# Side-chain swaps in an antibody Fv against a Bacillota HMA domain

The starting design was an antibody Fv whose heavy chain (HC) and light chain (LC) both rested against an HMA domain-containing protein from Bacillota. Every structure and every shift in binding described here came from computation, not experiment.

Target sequence: MICVSCPIKQDFIIEQLEKYEGEDCQFKFVEKKGIKMKFSVNIEDKEKAIAAAKRIIKATEIGSVLYFQVTEE

Starting design: VH: QVQLQHSGGGLEQPGGSLRISCAASGFTVEDSAMSWVRQAPGKGLQWVSTIIGDDADTHYADSVRGRFTVSRDTSKNMVYLQMNSLRVEDTALYYCVKFEGRTGFWGQGTLVTVSS VL: DIQMTQSPATLSVSPGETVTLSCRASQSIFDFVAWYRHKAGQAPMILVSGASTRQSGAPARFSGSGYGTEFTLTITSLQSEDFAVYYCLQNMNFPWTFGQGTKVEVK

Here is the predicted structure of the unmutated complex.
């Protein structure tokens, strides 16, 4: 599990990660608690999952300027 | 229901210190972005500080950096603003704000007056 | 720091009118704008976030628009509780910054 922490644009973040169809990993939204959004991932390497989540979000226009953190659950 | 209850305001002299507090109910401050916003007499709103994230990631307006410290006590669900080296221009109504998503909840504010 | 400039400074109008308030950012902030109504003696109330998303509890007569540097808040059929000061806020980058406010007052 990984956690994305962001106080705004939460629906946008969830949409971007769940719609990602790359070969490296897939994300599924699990739950939201305040600013924290938890996702399951289909790979065991958490560093790769975290890097992928950051890359996917930052590749968007909004995500490139968004203040957020991605951590292990 | 989300509620933000203020305490700790009052009168201080320049150079003095004061701690103001915000008690939260209906949500957990640990899972939130909590901000302080102030309004000086006859002036508009000014963002002061935000505490966000797991390790108490803190941010400050330039006018208060080095003098004010935002913190939280997750066991009491409280947010604090420690104000040191107070100046007359710090006189304002201070709001505690829960800031996240499509919601924004403001407390009623607490008055801080700095004068000789 | 990103400066937010509101116009007009004061707007004198009658109840029932439609008004448009403006907010300009000193650089592109995409849609990272929120609008607040601040009535005397009360805490500020959020009306719009993300430039155009009306908040829960905000009356339907409020609508926001804009992207980049130019943003507007429109109030259709102005009500008595709408005579207040309105602020825009950018929340893209710290330090977060408010505009100086627009006072909407009865003519």

Numbering runs sequentially along each chain. HC D31 met the target around K33, I35 and K36, while HC I52 and G101 lay against target P7. HC D57, HC H59 and LC F94 gathered around target Y67. LC F30 and F32 covered a largely hydrophobic patch that included target I62 and V65, and LC D31 paired with target K9.

## HC D to A at position 31 and G to M at position 101

In CDR-H1, HC D31 touched target K33, shared a backbone hydrogen bond with I35 and formed a salt bridge with K36. In CDR-H3, HC G101 bonded backbone to backbone with target P7. Once alanine and methionine were in the sequence, affinity was predicted to be far lower than that of the start, which remained the running best.

The candidate could not be placed reliably. Loss of the salt bridge or crowding by methionine may have been responsible.

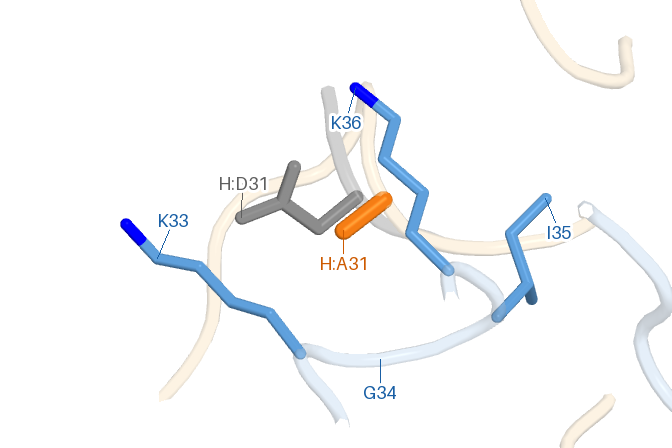
HC D to A at position 31, overlaid on the earlier pose near target K33, G34, I35 and K36, with the old side chain gray, the new one orange and the target blue. Throughout, dashed lines are the polar contacts of just the one model drawn; the description keeps to bonds found in a majority of the models.

## HC G to D at position 101 and R to D at position 102

HC G101 had its backbone bond to target P7, whereas its CDR-H3 neighbor R102 made no lasting contact. With aspartate at both positions, predicted binding improved, and the candidate became the running best.

HC D101 kept the backbone bond, D102 found no steady partner, and HC I52 left target P7 and I35. These contacts did not explain the gain, although a more negative loop may have suited nearby target K9 and K32.

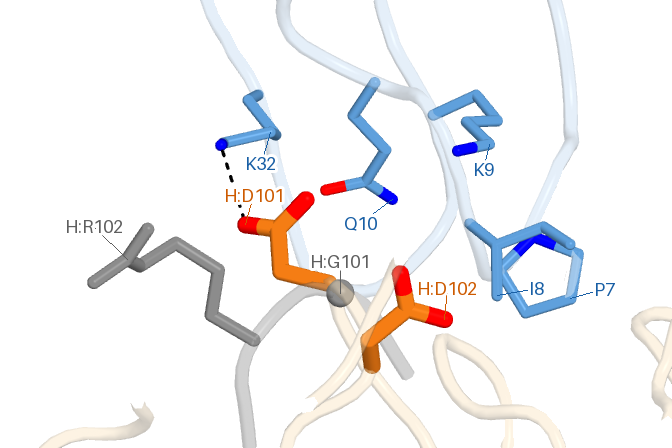
HC G to D at position 101 and R to D at position 102, with target P7, I8, K9, Q10 and K32.

## HC S to R at position 32 and LC F to L at position 94

HC S32, in CDR-H1, grazed target I35, and LC F94, in CDR-L3, lay against target Y67. Computationally, the binder carrying these swaps bound less favorably than the running best.

The arginine reached target G34, which HC E100 no longer touched, and the leucine lost hold of target Y67. Either the added bulk or the missing aromatic contact could have been costly.

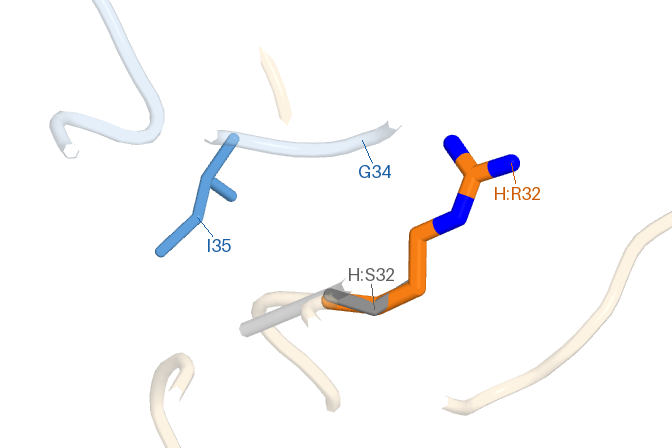
HC S to R at position 32, with target G34 and I35.

## LC F to W at position 32 and N to L at position 91

LC F32, in CDR-L1, nestled among target I8, K9, I62, V65 and L66, while N91, in CDR-L3, brushed target I8. Once both swaps were made, predicted affinity fell far below that of the running best.

No dependable pose emerged. Tryptophan may have been too large for the patch, though the leucine could also have contributed.

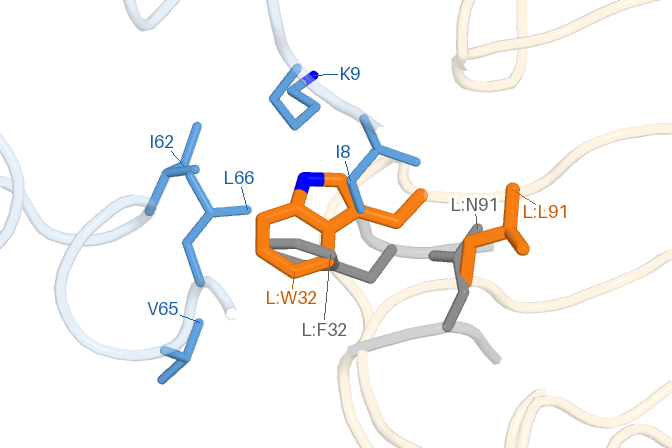
LC F to W at position 32 and N to L at position 91, with target I8, K9, I62, V65 and L66.

## HC E to L at position 30

HC E30, in CDR-H1, made only glancing contact with target K36. With leucine there, predicted binding held steady, and the running best was retained.

The leucine was equally peripheral, suggesting that the glutamate's charge had contributed little.

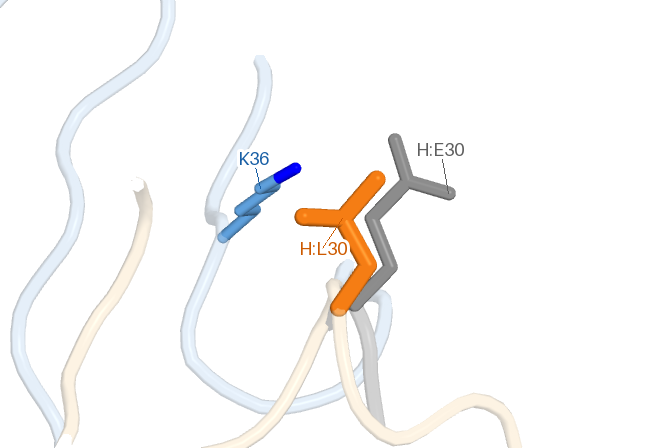
HC E to L at position 30, with target K36.

## HC D to K at position 31 and LC G to D at position 50

HC D31 engaged target K33, I35 and K36, and LC G50, in CDR-L2, just reached target K9. In the computation, this candidate bound unfavorably compared with the running best.

HC K31 kept the backbone bond to target I35 and leaned on K36, but lost the salt bridge. New bridges joined LC D50 to target K9 and HC D54 to target K36. Placing a lysine beside the target's lysines may have outweighed them.

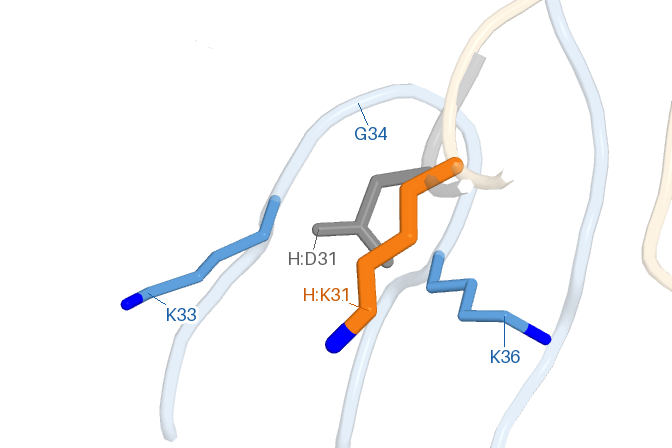
HC D to K at position 31, with target K33, G34 and K36.

## HC D to M at position 101 and LC N to S at position 91

HC D101 bonded to the backbone of target P7, and LC N91 skimmed target I8. Once methionine and serine replaced them, affinity was expected to be lower than for the running best.

The methionine preserved that bond and added contact with target Q10, while the serine stayed marginal. The contacts offered no clear cause for the decline.

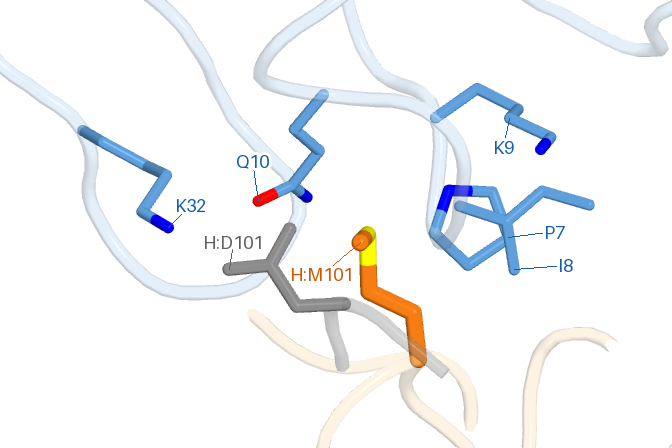
HC D to M at position 101, with target P7, I8, K9, Q10 and K32.

## HC F to W at position 99 and LC F to L at position 94

HC F99, in CDR-H3, lightly touched target P7, and LC F94 rested on target Y67. With this pair of swaps, modelled binding deteriorated versus the running best.

The tryptophan only grazed target I35, and both LC L94 and HC D57 lost their packing against target Y67. Both candidates with LC L94 had now fared worse, which suggested a role for the ring, though that swap was never tested alone.

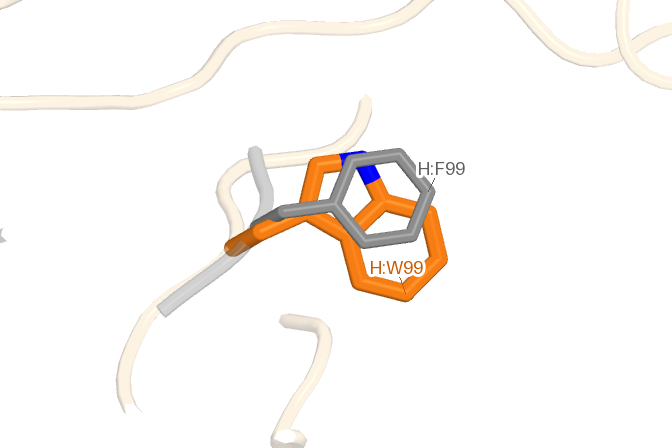
HC F to W at position 99, with no target residue close enough to draw.

## HC D to A at position 102

HC D102 had no persistent partner on the target. Computationally, the binder carrying alanine bound comparably to the running best, and the aspartate stayed.

The alanine merely brushed target P7 and I8. Negative charge here seemed dispensable, so the earlier gain may have come from removing HC R102 or introducing HC D101.

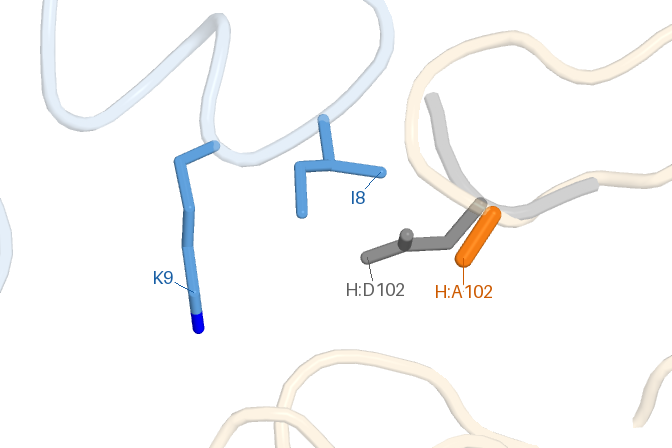
HC D to A at position 102, with target I8 and K9.

## LC D to E at position 31

LC D31, in CDR-L1, formed a salt bridge with target K9. Once glutamate took its place, predicted affinity was lower than that of the running best.

The glutamate kept the bridge and pressed against the lysine. Elsewhere, HC I52 regained target P7 and I35, while HC D57 lost its packing with target Y67. The longer side chain perhaps fitted this spot less comfortably.

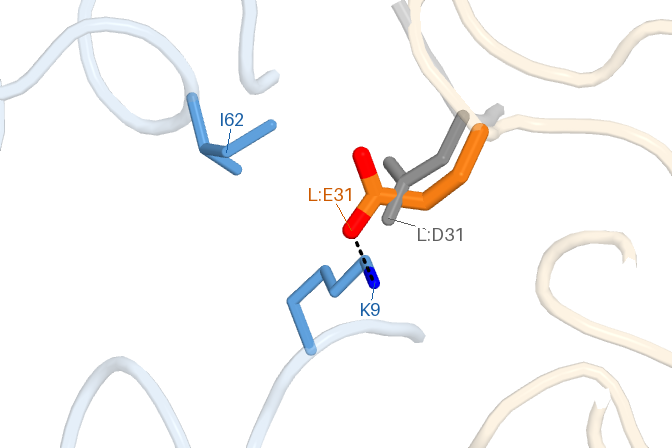
LC D to E at position 31, with target K9 and I62.

## HC S to A at position 32 and G to L at position 53

HC S32 and the CDR-H2 residue G53 each scarcely reached target I35. With alanine and leucine in place, predicted binding improved over the running best, and both swaps were carried forward.

The alanine remained marginal, but the leucine spread across target S5, Y67 and Q69. HC E100 gained a salt bridge to target K32, and HC I52 replaced HC A33 against target P7. Filling the space left by glycine was a plausible cause, although the swaps were not separated.

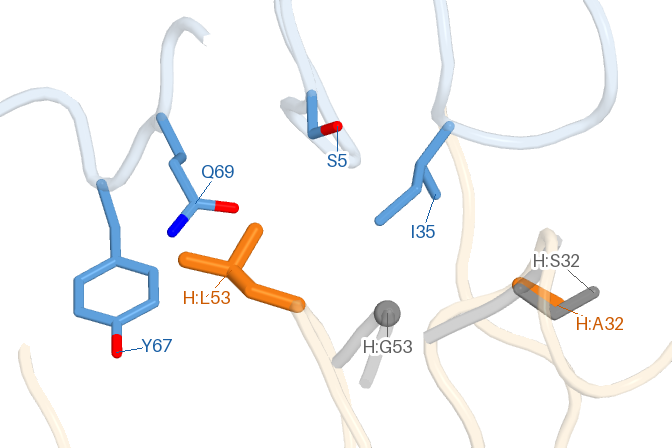
HC G to L at position 53 and S to A at position 32, with target S5, I35, Y67 and Q69.

## HC A to T at position 33 and L to P at position 53

HC A33, in CDR-H1, lay at the fringe of target P7 and I35, and HC L53 covered target S5, Y67 and Q69. As modelled, the candidate bound far less favorably than the running best.

Its placement was uncertain. Proline could have distorted CDR-H2 while giving up the leucine's packing, or the branched threonine could have crowded the interface.

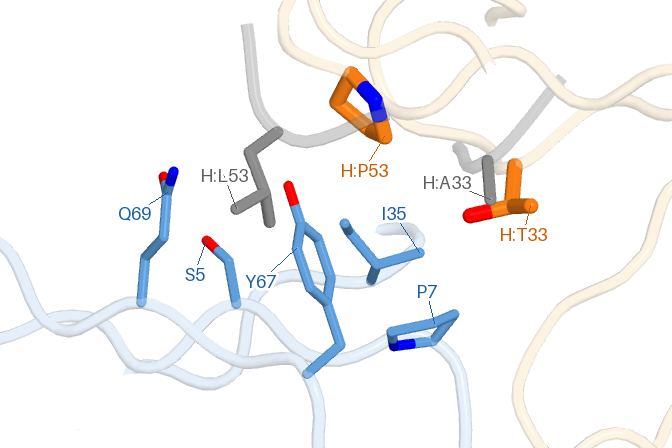
HC L to P at position 53 and A to T at position 33, with target S5, P7, I35, Y67 and Q69.

## HC I to G at position 52 and D to V at position 101

By now HC I52, in CDR-H2, touched target P7 and Y67. HC D101 hydrogen-bonded to the backbones of target P7 and K9 and lay against Q10. Once glycine and valine were in the sequence, predicted affinity was essentially unchanged, and the running best stood.

The valine kept the bond to target P7 and met I8. The glycine made little contact and HC H59 left target Y67, but HC A33, L53 and D54 picked up target P7, F68 and Q69, respectively. Gains and losses may have cancelled.

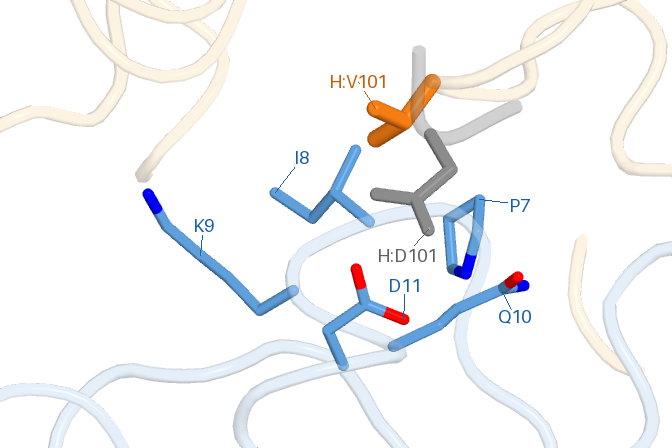
HC D to V at position 101, with target P7, I8, K9, Q10 and D11.

## HC V to F at position 29 and G to D at position 104

Neither HC V29, in CDR-H1, nor G104, in CDR-H3, consistently touched the target. With both swapped, predicted binding deteriorated sharply versus the running best.

The new residues made no steady contact either. However, HC I52 lost target P7 and Y67, and HC L53 shifted from target S5 toward I35 and K36. The damage was probably indirect, through altered loop shape.

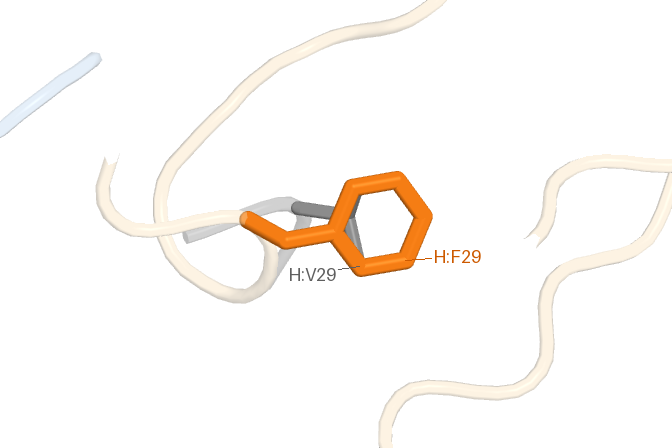
HC V to F at position 29, with no target residue near enough to show.

## LC D to N at position 31

LC D31 still held its salt bridge to target K9. Computationally, the binder carrying asparagine bound more favorably than the running best and succeeded it.

A hydrogen bond to target K9 replaced the bridge, and HC A33 returned to target P7. Taken with the glutamate result, this suggested that a short polar side chain mattered more than charge. A neutral amide may cost less to desolvate between LC F30 and F32.

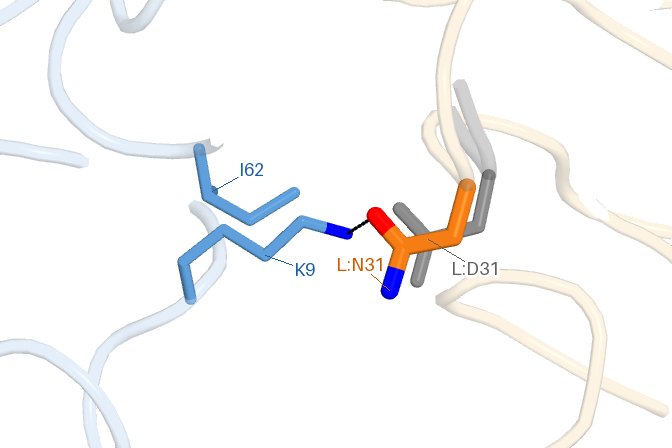
LC D to N at position 31, with target K9 and I62.

## HC L to W at position 53 and LC F to R at position 32

HC L53 lay over target S5, Y67 and Q69, and LC F32 sat among target I8, K9, I62, V65 and L66. Once these swaps were introduced, affinity was predicted to be far below that of the running best.

No trustworthy pose was found. Arginine would have brought positive charge into a hydrophobic patch beside target K9, and tryptophan may have overfilled the leucine's site.

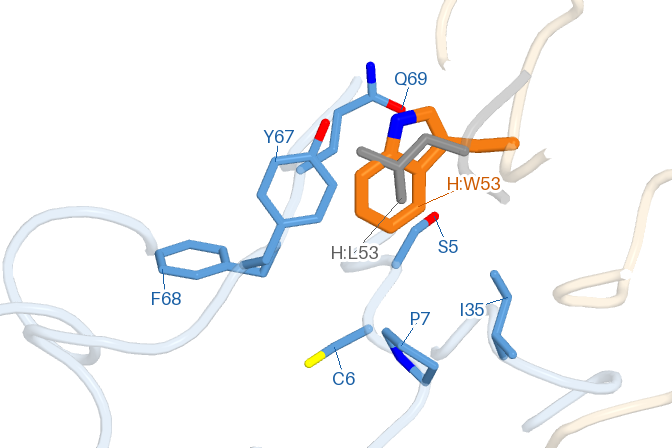
HC L to W at position 53, with target S5, P7, I35, Y67 and Q69 among the residues drawn.

## HC H to F at position 59 and LC F to Y at position 30

HC H59, in CDR-H2, hydrogen-bonded to target Y67, and LC F30, in CDR-L1, rested on the helical target residues E61, I62 and V65. With both rings exchanged, computed binding deteriorated greatly versus the running best.

HC F59 touched target Y67 without the hydrogen bond, while LC Y30 kept the former contacts. HC D57 lost its packing with target Y67, and the bridge to target K32 passed from HC E100 to D102. An earlier candidate had lost the HC H59 bond without net harm, so a poorly accommodated tyrosine hydroxyl or the wider rearrangement may have mattered.

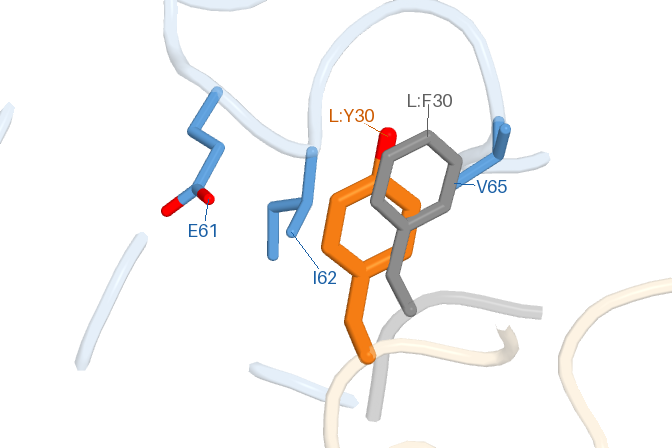
LC F to Y at position 30, with target E61, I62 and V65.

## The final design and what the target wanted

The best design carried HC A32, L53, D101 and D102 together with LC N31. It was predicted to bind far better than the start, through a confidently modelled interface.

Final design: VH: QVQLQHSGGGLEQPGGSLRISCAASGFTVEDAAMSWVRQAPGKGLQWVSTIILDDADTHYADSVRGRFTVSRDTSKNMVYLQMNSLRVEDTALYYCVKFEDDTGFWGQGTLVTVSS VL: DIQMTQSPATLSVSPGETVTLSCRASQSIFNFVAWYRHKAGQAPMILVSGASTRQSGAPARFSGSGYGTEFTLTITSLQSEDFAVYYCLQNMNFPWTFGQGTKVEVK

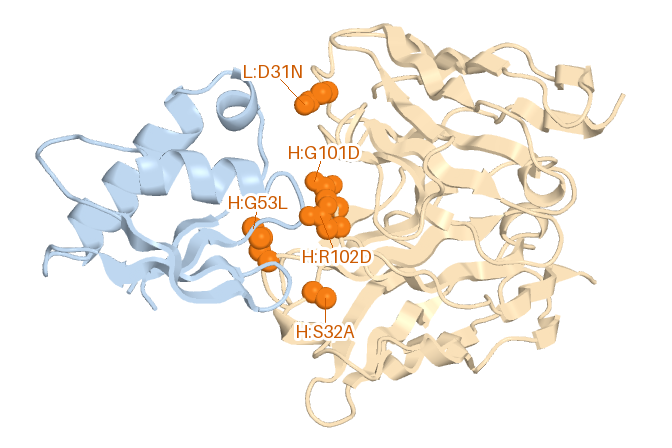
The final complex, with the target pale blue, the binder pale orange and the side chains that differ from the start as orange spheres.

The predictions favored keeping phenylalanines at LC 30 and 32 over the patch around target I62 and V65, with a short, neutral hydrogen-bonding residue at LC 31 for target K9. Around target Y67, they favored leucine at HC 53 alongside the original polar HC D57 and H59 and aromatic LC F94. The preferred heavy chain also had an acid at 31 for target K36, small residues at 32 and 33, and a backbone bond from 101 to target P7, in a loop without arginine at 102.

HC 30 tolerated leucine and HC 102 alanine, whereas glutamate at LC 31 lowered predicted affinity. Other warnings came only from paired swaps and were less certain. They argued against positive charge at HC 31 or 32, extra bulk or charge at LC 32, tyrosine at LC 30, proline or tryptophan at HC 53, methionine at HC 101, and drastic changes to loop residues that never touched the target.